Q: Which surface of the target does this minibinder cover?

The target is the thiamine biosynthesis protein ThiS from Gammaproteobacteria: MRVLVNGKPISLASRNISLLNLISEKSIAIEGCAIAINGHILPRNIWGETILTDGDQISLFQAIAGG

The starting binder is: SEKKYKKAALKVEKLVAKELGKYISEKELERIRKKLFKSSSAKRAFIDFSLKILMILYLKSGGDKKVIEKFSNIVKEVYKEELGGSFLFRKLGQ

Co-folded model of the target and the binder:
């Protein structure tokens, strides 16, 4: 299965991977992130139940605050 | 302090309404701010507020680099002025 993350194709090992599994596989901290799939912003509380589909377009931004 | 994060968010809201109001209304900005600061610690609320607005601008502008850069600079400068620190956005997966 392949998805687009910020325009870049990413191959995934299996089908029916959740959004949280993608985040975990890429070692992305869930705090300080925002995610949209196919133009729809997804609140964090539904990331675990959101199943990725082949060809999904994912937008992923992180905020980093220091000091 | 909670006051500094709330002040920073209000400054960002004002500047976004002025400079990027084509993409997001003043009412929507206020709604997002009030909801997040009611339900989260002040620092978390500011971070989540800034991320939500960034994503809205990204989606509504079709990923326009000038729009994203303008908003990023607004947040960076306000955070530096009010909190004395650094703030940046990172587009992951590239």
């Amino acid at each position: 299965m392949r998805v687009l993350v910020n325009g870049k194709p990413i191959s995934l090992a299996s089908r029916n991977i959740s959004l949280l599994n993608l985040i975990s596989e890429k070692s992305i901290a869930i705090e300080g992130c925002a995610i949209a799939i196919n133009g729809h912003i997804l609140p964090r509380n539904i990331w675990g139940e959101t199943i990725l589909t082949d060809g999904d377009q994912i937008s992923l931004f992180q905020a980093i605050a220091g000091g | 302090s909670e006051k500094k994060y709330k002040k920073a968010a209000l400054k960002v809201e004002k500047l976004v309404a002025k400079e990027l109001g084509k993409y997001i209304s003043e009412k929507e900005l206020e709604r997002i701010r009030k909801k997040l600061f009611k339900s989260s610690s002040a620092k978390r609320a500011f971070i989540d507020f800034s991320l939500k607005i960034l994503m809205i601008l990204y989606l509504k502008s079709g990923g326009d680099k000038k729009v994203i850069e303008k908003f990023s600079n607004i947040v960076k400068e306000v955070y530096k002025e009010e909190l004395g620190g650094s703030f940046l956005f990172r587009k992951l997966g590239q």

A: It covers a largely nonpolar sheet face and the C-terminal tail. A binder helix lies across target Ala34, Ile41 and Phe61, while a binder strand pairs with target Gln62 and Ile64. All structures and binding outcomes here are computed predictions, not measurements.

Q: The first design is Tyr58His+Gly93Phe. Binder Tyr58 rests on target Ser59 and Phe61, and Gly93 grazes target Val5 and Lys8. Is predicted binding up, down or flat?

A: Up, so this becomes the parent, the design that further changes build on. His58 keeps target Phe61, and Phe93 reaches target Val5, Ile10, Lys26, Ile28 and Leu60. Covering that greasy patch probably helps, though neither change is tested alone.

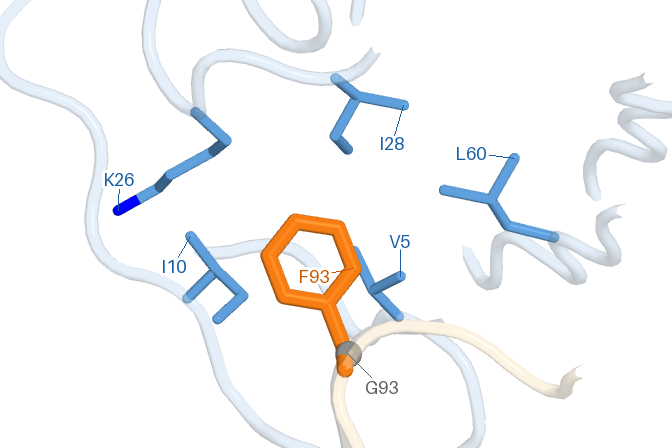
Gly93Phe beside target Val5, Ile10, Lys26, Ile28 and Leu60, with the old residue gray, the new orange and the target blue. These views use one predicted model apiece and draw its polar contacts as dashes; the text counts only contacts that most of the models share.

Q: Lys43, on the binder's helix, skims target Ala65. Can Lys43Arg out-bind the parent?

A: No, the prediction is a tie, and the parent stays. Arg43 hydrogen-bonds to the backbone of target Ala65, apparently for little gain.

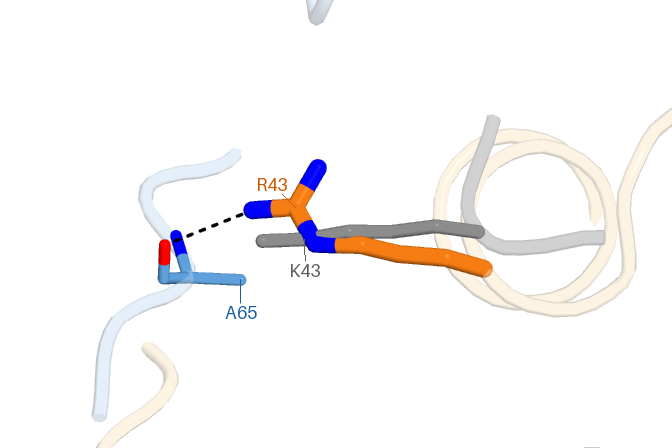
Lys43Arg beside target Ala65.

Q: Lys43Met+His58Asn alters that lysine and the histidine on target Phe61. Is it affinity-enhancing, affinity-reducing or neutral?

A: Affinity-reducing, as modelled. Asn58 still meets target Phe61, but Met43 finds no lasting partner, and binder Ile47 leaves target Ala65. The hold on the tail may loosen.

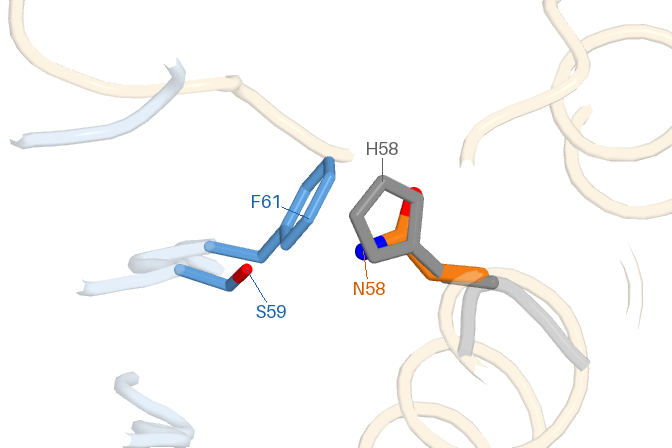
His58Asn beside target Ser59 and Phe61.

Q: Binder Leu88 lies against target Ile64, and Lys91 against target Asn6 and Phe61. Which way does Leu88Ser+Lys91Phe push affinity?

A: Down, by prediction. Ser88 keeps the backbone hydrogen bond to target Ile64 without the packing, Phe91 retains only target Phe61, and binder Ile47 loses target Ala65. Either change could be responsible.

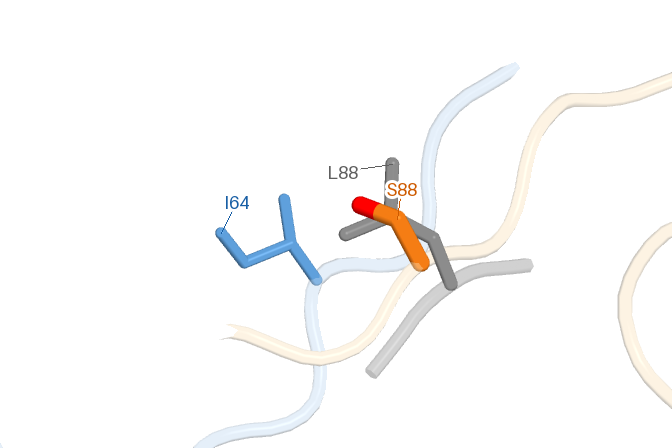
Leu88Ser beside target Ile64.

Q: In the binder's loops, Gly85 brushes target Gly66 and Gly67, and Phe93 covers the greasy patch. Up, down or flat after Gly85Asp+Phe93Leu?

A: Predicted binding is up, making this the parent. Asp85 meets target Gly66 and hydrogen-bonds to the Gly67 backbone, while Leu93 keeps the patch except target Ile10. Binder Lys43 and Tyr79 also gain hydrogen bonds to the tail. Glycines offer only backbone to grip, so these bonds may explain the pair's benefit.

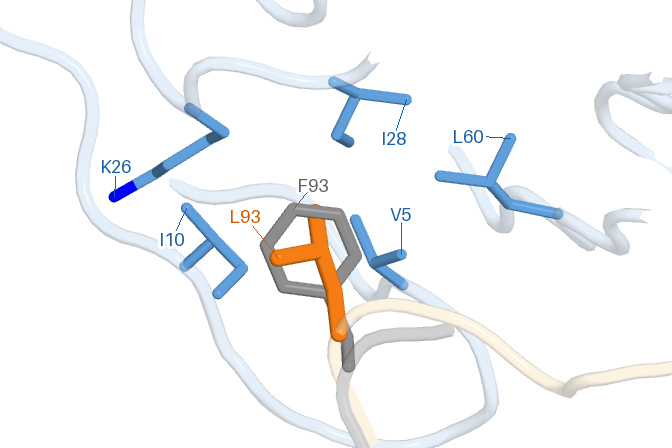
Phe93Leu beside target Val5, Ile10, Lys26, Ile28 and Leu60.

Q: Binder Leu92 touches target Ile28, Leu60 and Gln62, with backbone bonds to Asn6 and Leu60. Gln94 hardly reaches target Lys8. Can Leu92Val+Gln94Ser beat the parent?

A: No, it ties in the prediction and is set aside. Val92 keeps those contacts and adds target Phe61, Ser94 stays peripheral, and binder Leu93 loses target Leu60. Gain and loss may cancel.

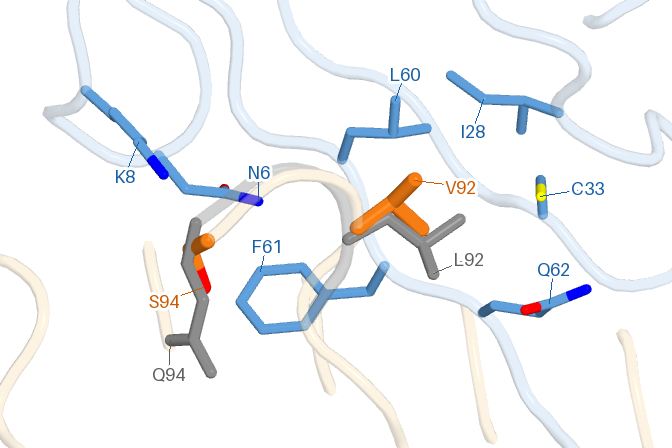
Leu92Val+Gln94Ser beside target Asn6, Lys8, Ile28 and Leu60 through Gln62.

Q: Binder Leu59 sits on target Ala36, Gly39 and Ile41, while Arg90 pairs with target Gln62 and leans on Ile64. How would you classify Leu59Tyr+Arg90Gly?

A: Strongly affinity-reducing, as computed. Tyr59 keeps only target Gly39, and Gly90 only its backbone bond. Binder His58 loses a hydrogen bond to target Ser59, and Leu88 its packing on target Ile64. Tyrosine may fit poorly, and glycine may slacken the strand.

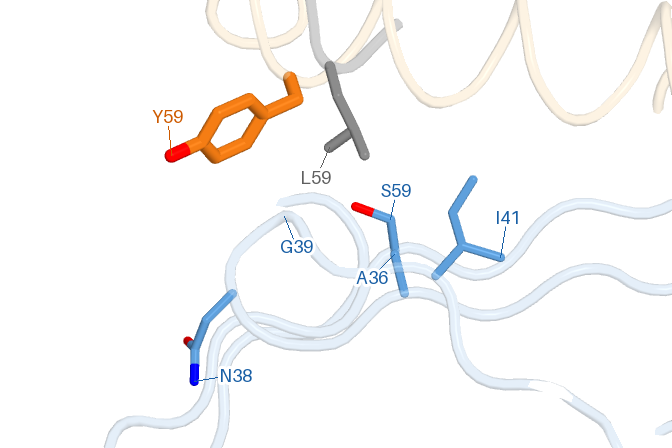
Leu59Tyr beside target Ala36, Gly39 and Ile41.

Q: Binder Met55 nestles among target Ala34, Ile35, Ala36, Ile41, Ser59 and Phe61, and Phe87 covers target Ala63 and Ala65. In your view, does Met55Trp+Phe87Ser raise or lower affinity?

A: It lowers predicted affinity sharply. No reliable bound arrangement emerges, so new contacts are unknown. Tryptophan plausibly crowds the sheet, while serine removes nonpolar cover.

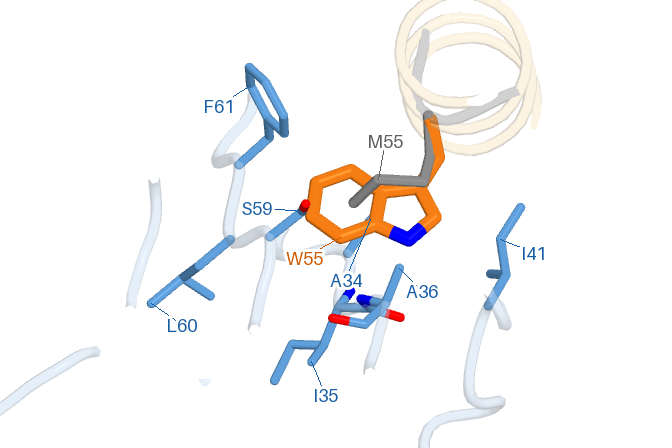
Met55Trp, overlaid on the parent's pose, beside target Ala34, Ala36, Ile41 and Phe61.

Q: Binder Leu51 spans target Gly32 through Ala34 and Phe61 through Ala63, and Leu54 also touches target Phe61. Up, down or flat for Leu51Tyr+Leu54Met?

A: Far down in the prediction, with no trustworthy placement. A tyrosine may be too large so close to the target's backbone, though the methionine could contribute.

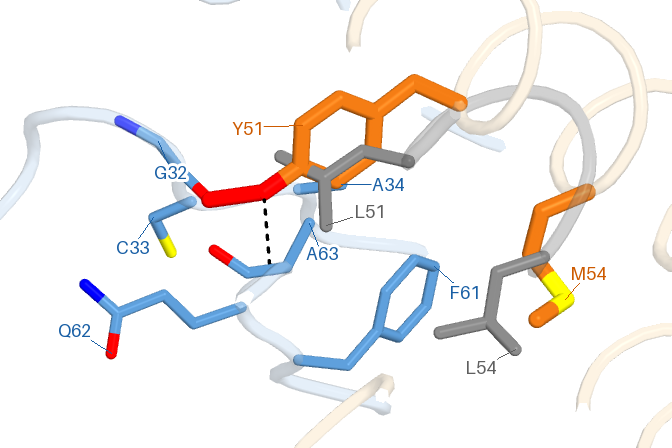
Leu51Tyr+Leu54Met beside target Gly32 through Ala34 and Phe61 through Ala63.

Q: Binder Lys43 now bonds to target Gly66 and Gly67, and Lys91 still rests on target Asn6 and Phe61. Can Lys43Leu+Lys91Leu out-bind the parent?

A: No, it is predicted to fall far short, and its docking is uncertain. Leucine's side chain cannot donate hydrogen bonds to the tail, which may be part of the cost.

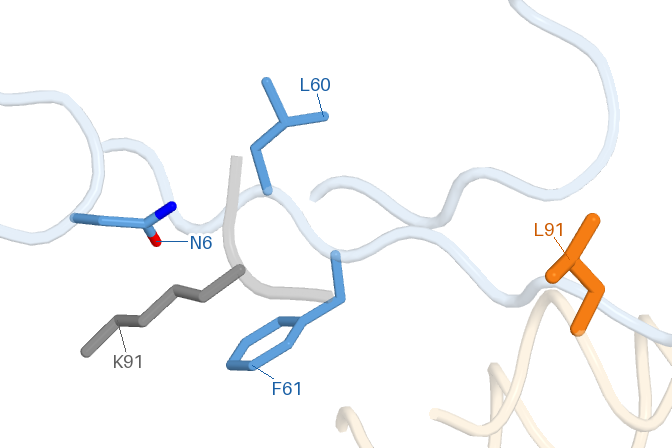
Lys91Leu, overlaid on the parent's pose, beside target Asn6, Leu60 and Phe61.

Q: Classify Lys43Ser+Leu59Met, which replaces that tail-binding lysine and the leucine on target Ala36, Gly39 and Ile41.

A: Heavily affinity-reducing, by prediction. Ser43 makes no stable contact, Met59 keeps only target Gly39, and binder His58 and Tyr79 lose their hydrogen bonds to the target. The grip on both sheet and tail seems to suffer.

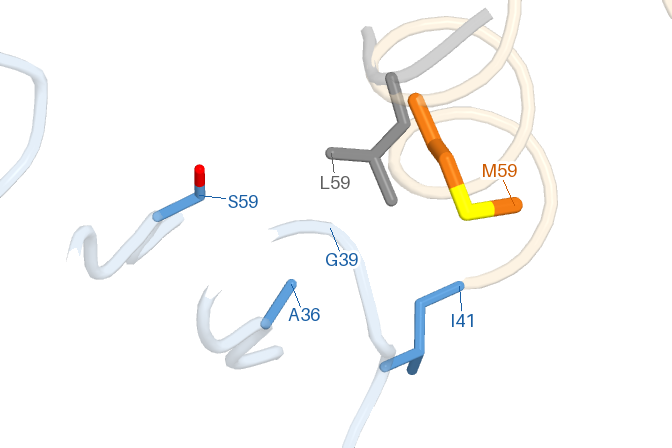
Leu59Met beside target Ala36, Gly39, Ile41 and Ser59.

Q: Binder Arg90 contacts target Gln62 and Ile64, and Leu93 contacts target Val5, Lys26, Ile28 and Leu60. Which way would Arg90Ser+Leu93Pro move affinity?

A: Neither way, it seems from the prediction, so the parent stands. Ser90 keeps just the backbone bond, and Pro93 just target Val5. The contacts do not explain why shedding this packing costs so little.

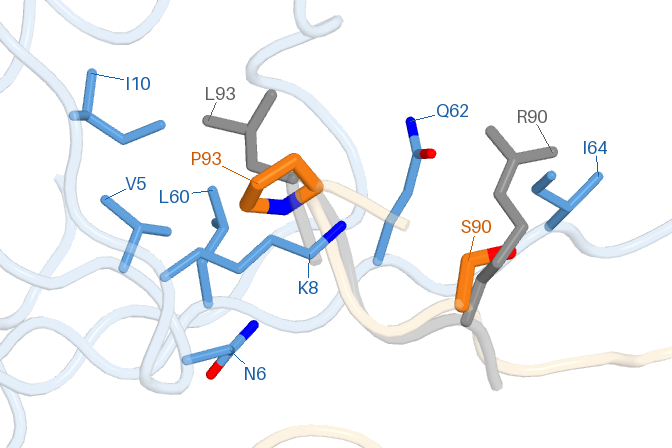
Arg90Ser+Leu93Pro beside target Val5, Leu60, Gln62 and Ile64.

Q: Binder Tyr79 bonds to the backbone of target Gly66, and Lys91 adjoins target Asn6 and Phe61. After Tyr79His+Lys91Gln, is binding up, down or flat?

A: Down, as modelled. Gln91 keeps both neighbours, but His79 merely grazes target Ala65, and binder Lys43 loses both tail bonds. A new bond from binder Ser86 to target Gly66 apparently cannot compensate.

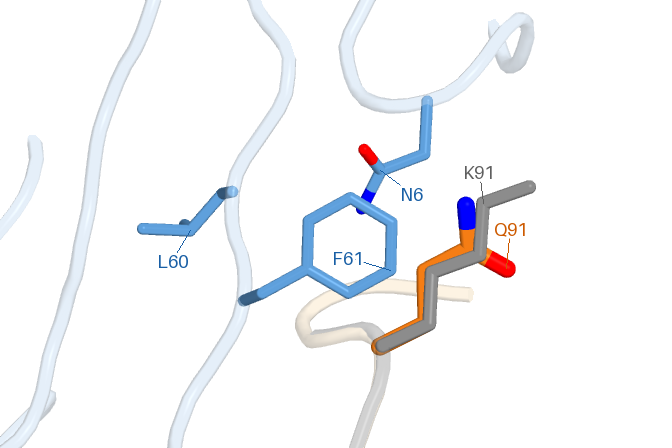
Lys91Gln beside target Asn6, Leu60 and Phe61.

Q: Lys43Phe+Leu54Met swaps the lysine holding the tail and a leucine on target Phe61. Can it surpass the parent?

A: No, its predicted binding falls short. Met54 keeps target Phe61, while Phe43 settles on target Ala65, which binder Ile47 leaves. Nonpolar contact looks like a poor substitute for the hydrogen bonds.

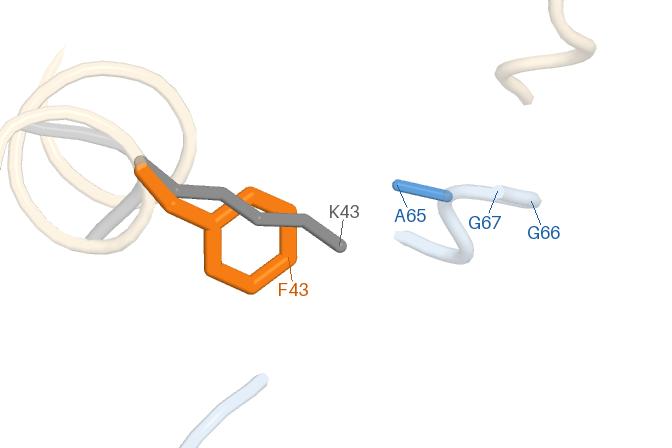
Lys43Phe beside target Ala65, Gly66 and Gly67.

Q: Binder Leu92 makes backbone bonds to target Asn6 and Leu60 and touches target Ile28, Leu60 and Gln62. Is Leu92Pro enhancing, reducing or neutral?

A: Affinity-enhancing in the prediction, and it becomes the parent. Pro92 gives up both bonds but keeps the packing and adds target Phe61. Binder Arg90 gains packing against target Gln62, while Leu93 loses target Leu60. Proline may stiffen the loop in a shape that suits binding.

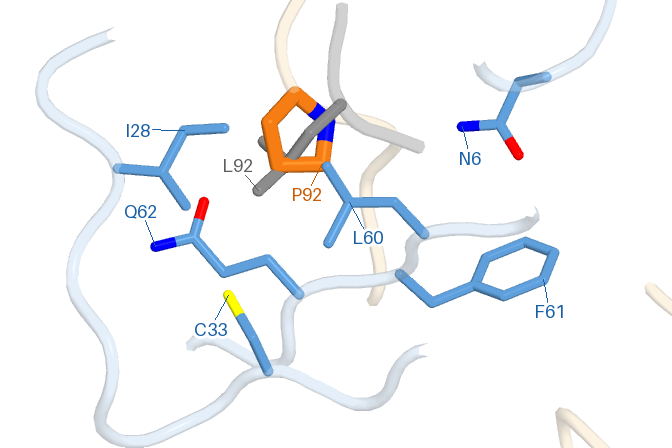
Leu92Pro beside target Asn6, Ile28 and Leu60 through Gln62.

Q: With binder Leu88 on target Ile64, and Lys91 on target Asn6 and Phe61, does Leu88Ser+Lys91Met push affinity up or down?

A: Neither, the prediction suggests, and the parent remains. Ser88 keeps only its backbone bond, and Met91 holds both neighbours. This hints that Phe91 was the liability in Leu88Ser+Lys91Phe, although the parents differ.

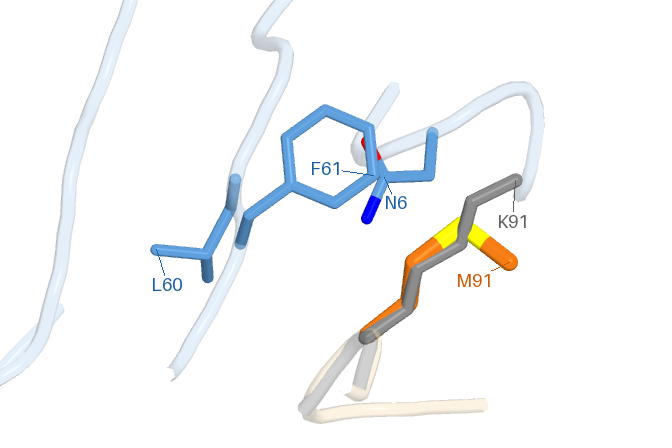
Lys91Met beside target Asn6, Leu60 and Phe61.

Q: Which design is best overall?

A: Tyr58His+Gly85Asp+Leu92Pro+Gly93Leu, predicted to bind far better than the start, in a confidently modelled complex: SEKKYKKAALKVEKLVAKELGKYISEKELERIRKKLFKSSSAKRAFIDFSLKILMILHLKSGGDKKVIEKFSNIVKEVYKEELGDSFLFRKPLQ

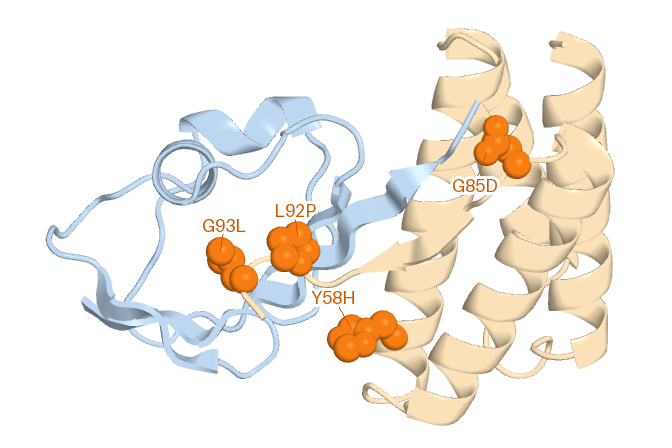
The final complex, with the target pale blue, the binder pale orange and the changed side chains as orange spheres.

Q: What does this target want from a binder?

A: On the sheet, the predictions favor aliphatic side chains at binder Leu51, Met55 and Leu59, flanked by His58 bonding to target Ser59. Along the tail, they favor a paired strand, with binder Phe87 over the target's alanines, and hydrogen bonds from binder Lys43, Tyr79 and Asp85 to the target's backbone. Proline suits binder position 92, the only gain traced to a single change, while positions 88, 90 and 93 appear more forgiving.

The predictions disfavor bulky aromatics at binder positions 51, 55 and 59, methionine at 59, and nonpolar or short side chains at 43, though each of those warnings comes from paired changes.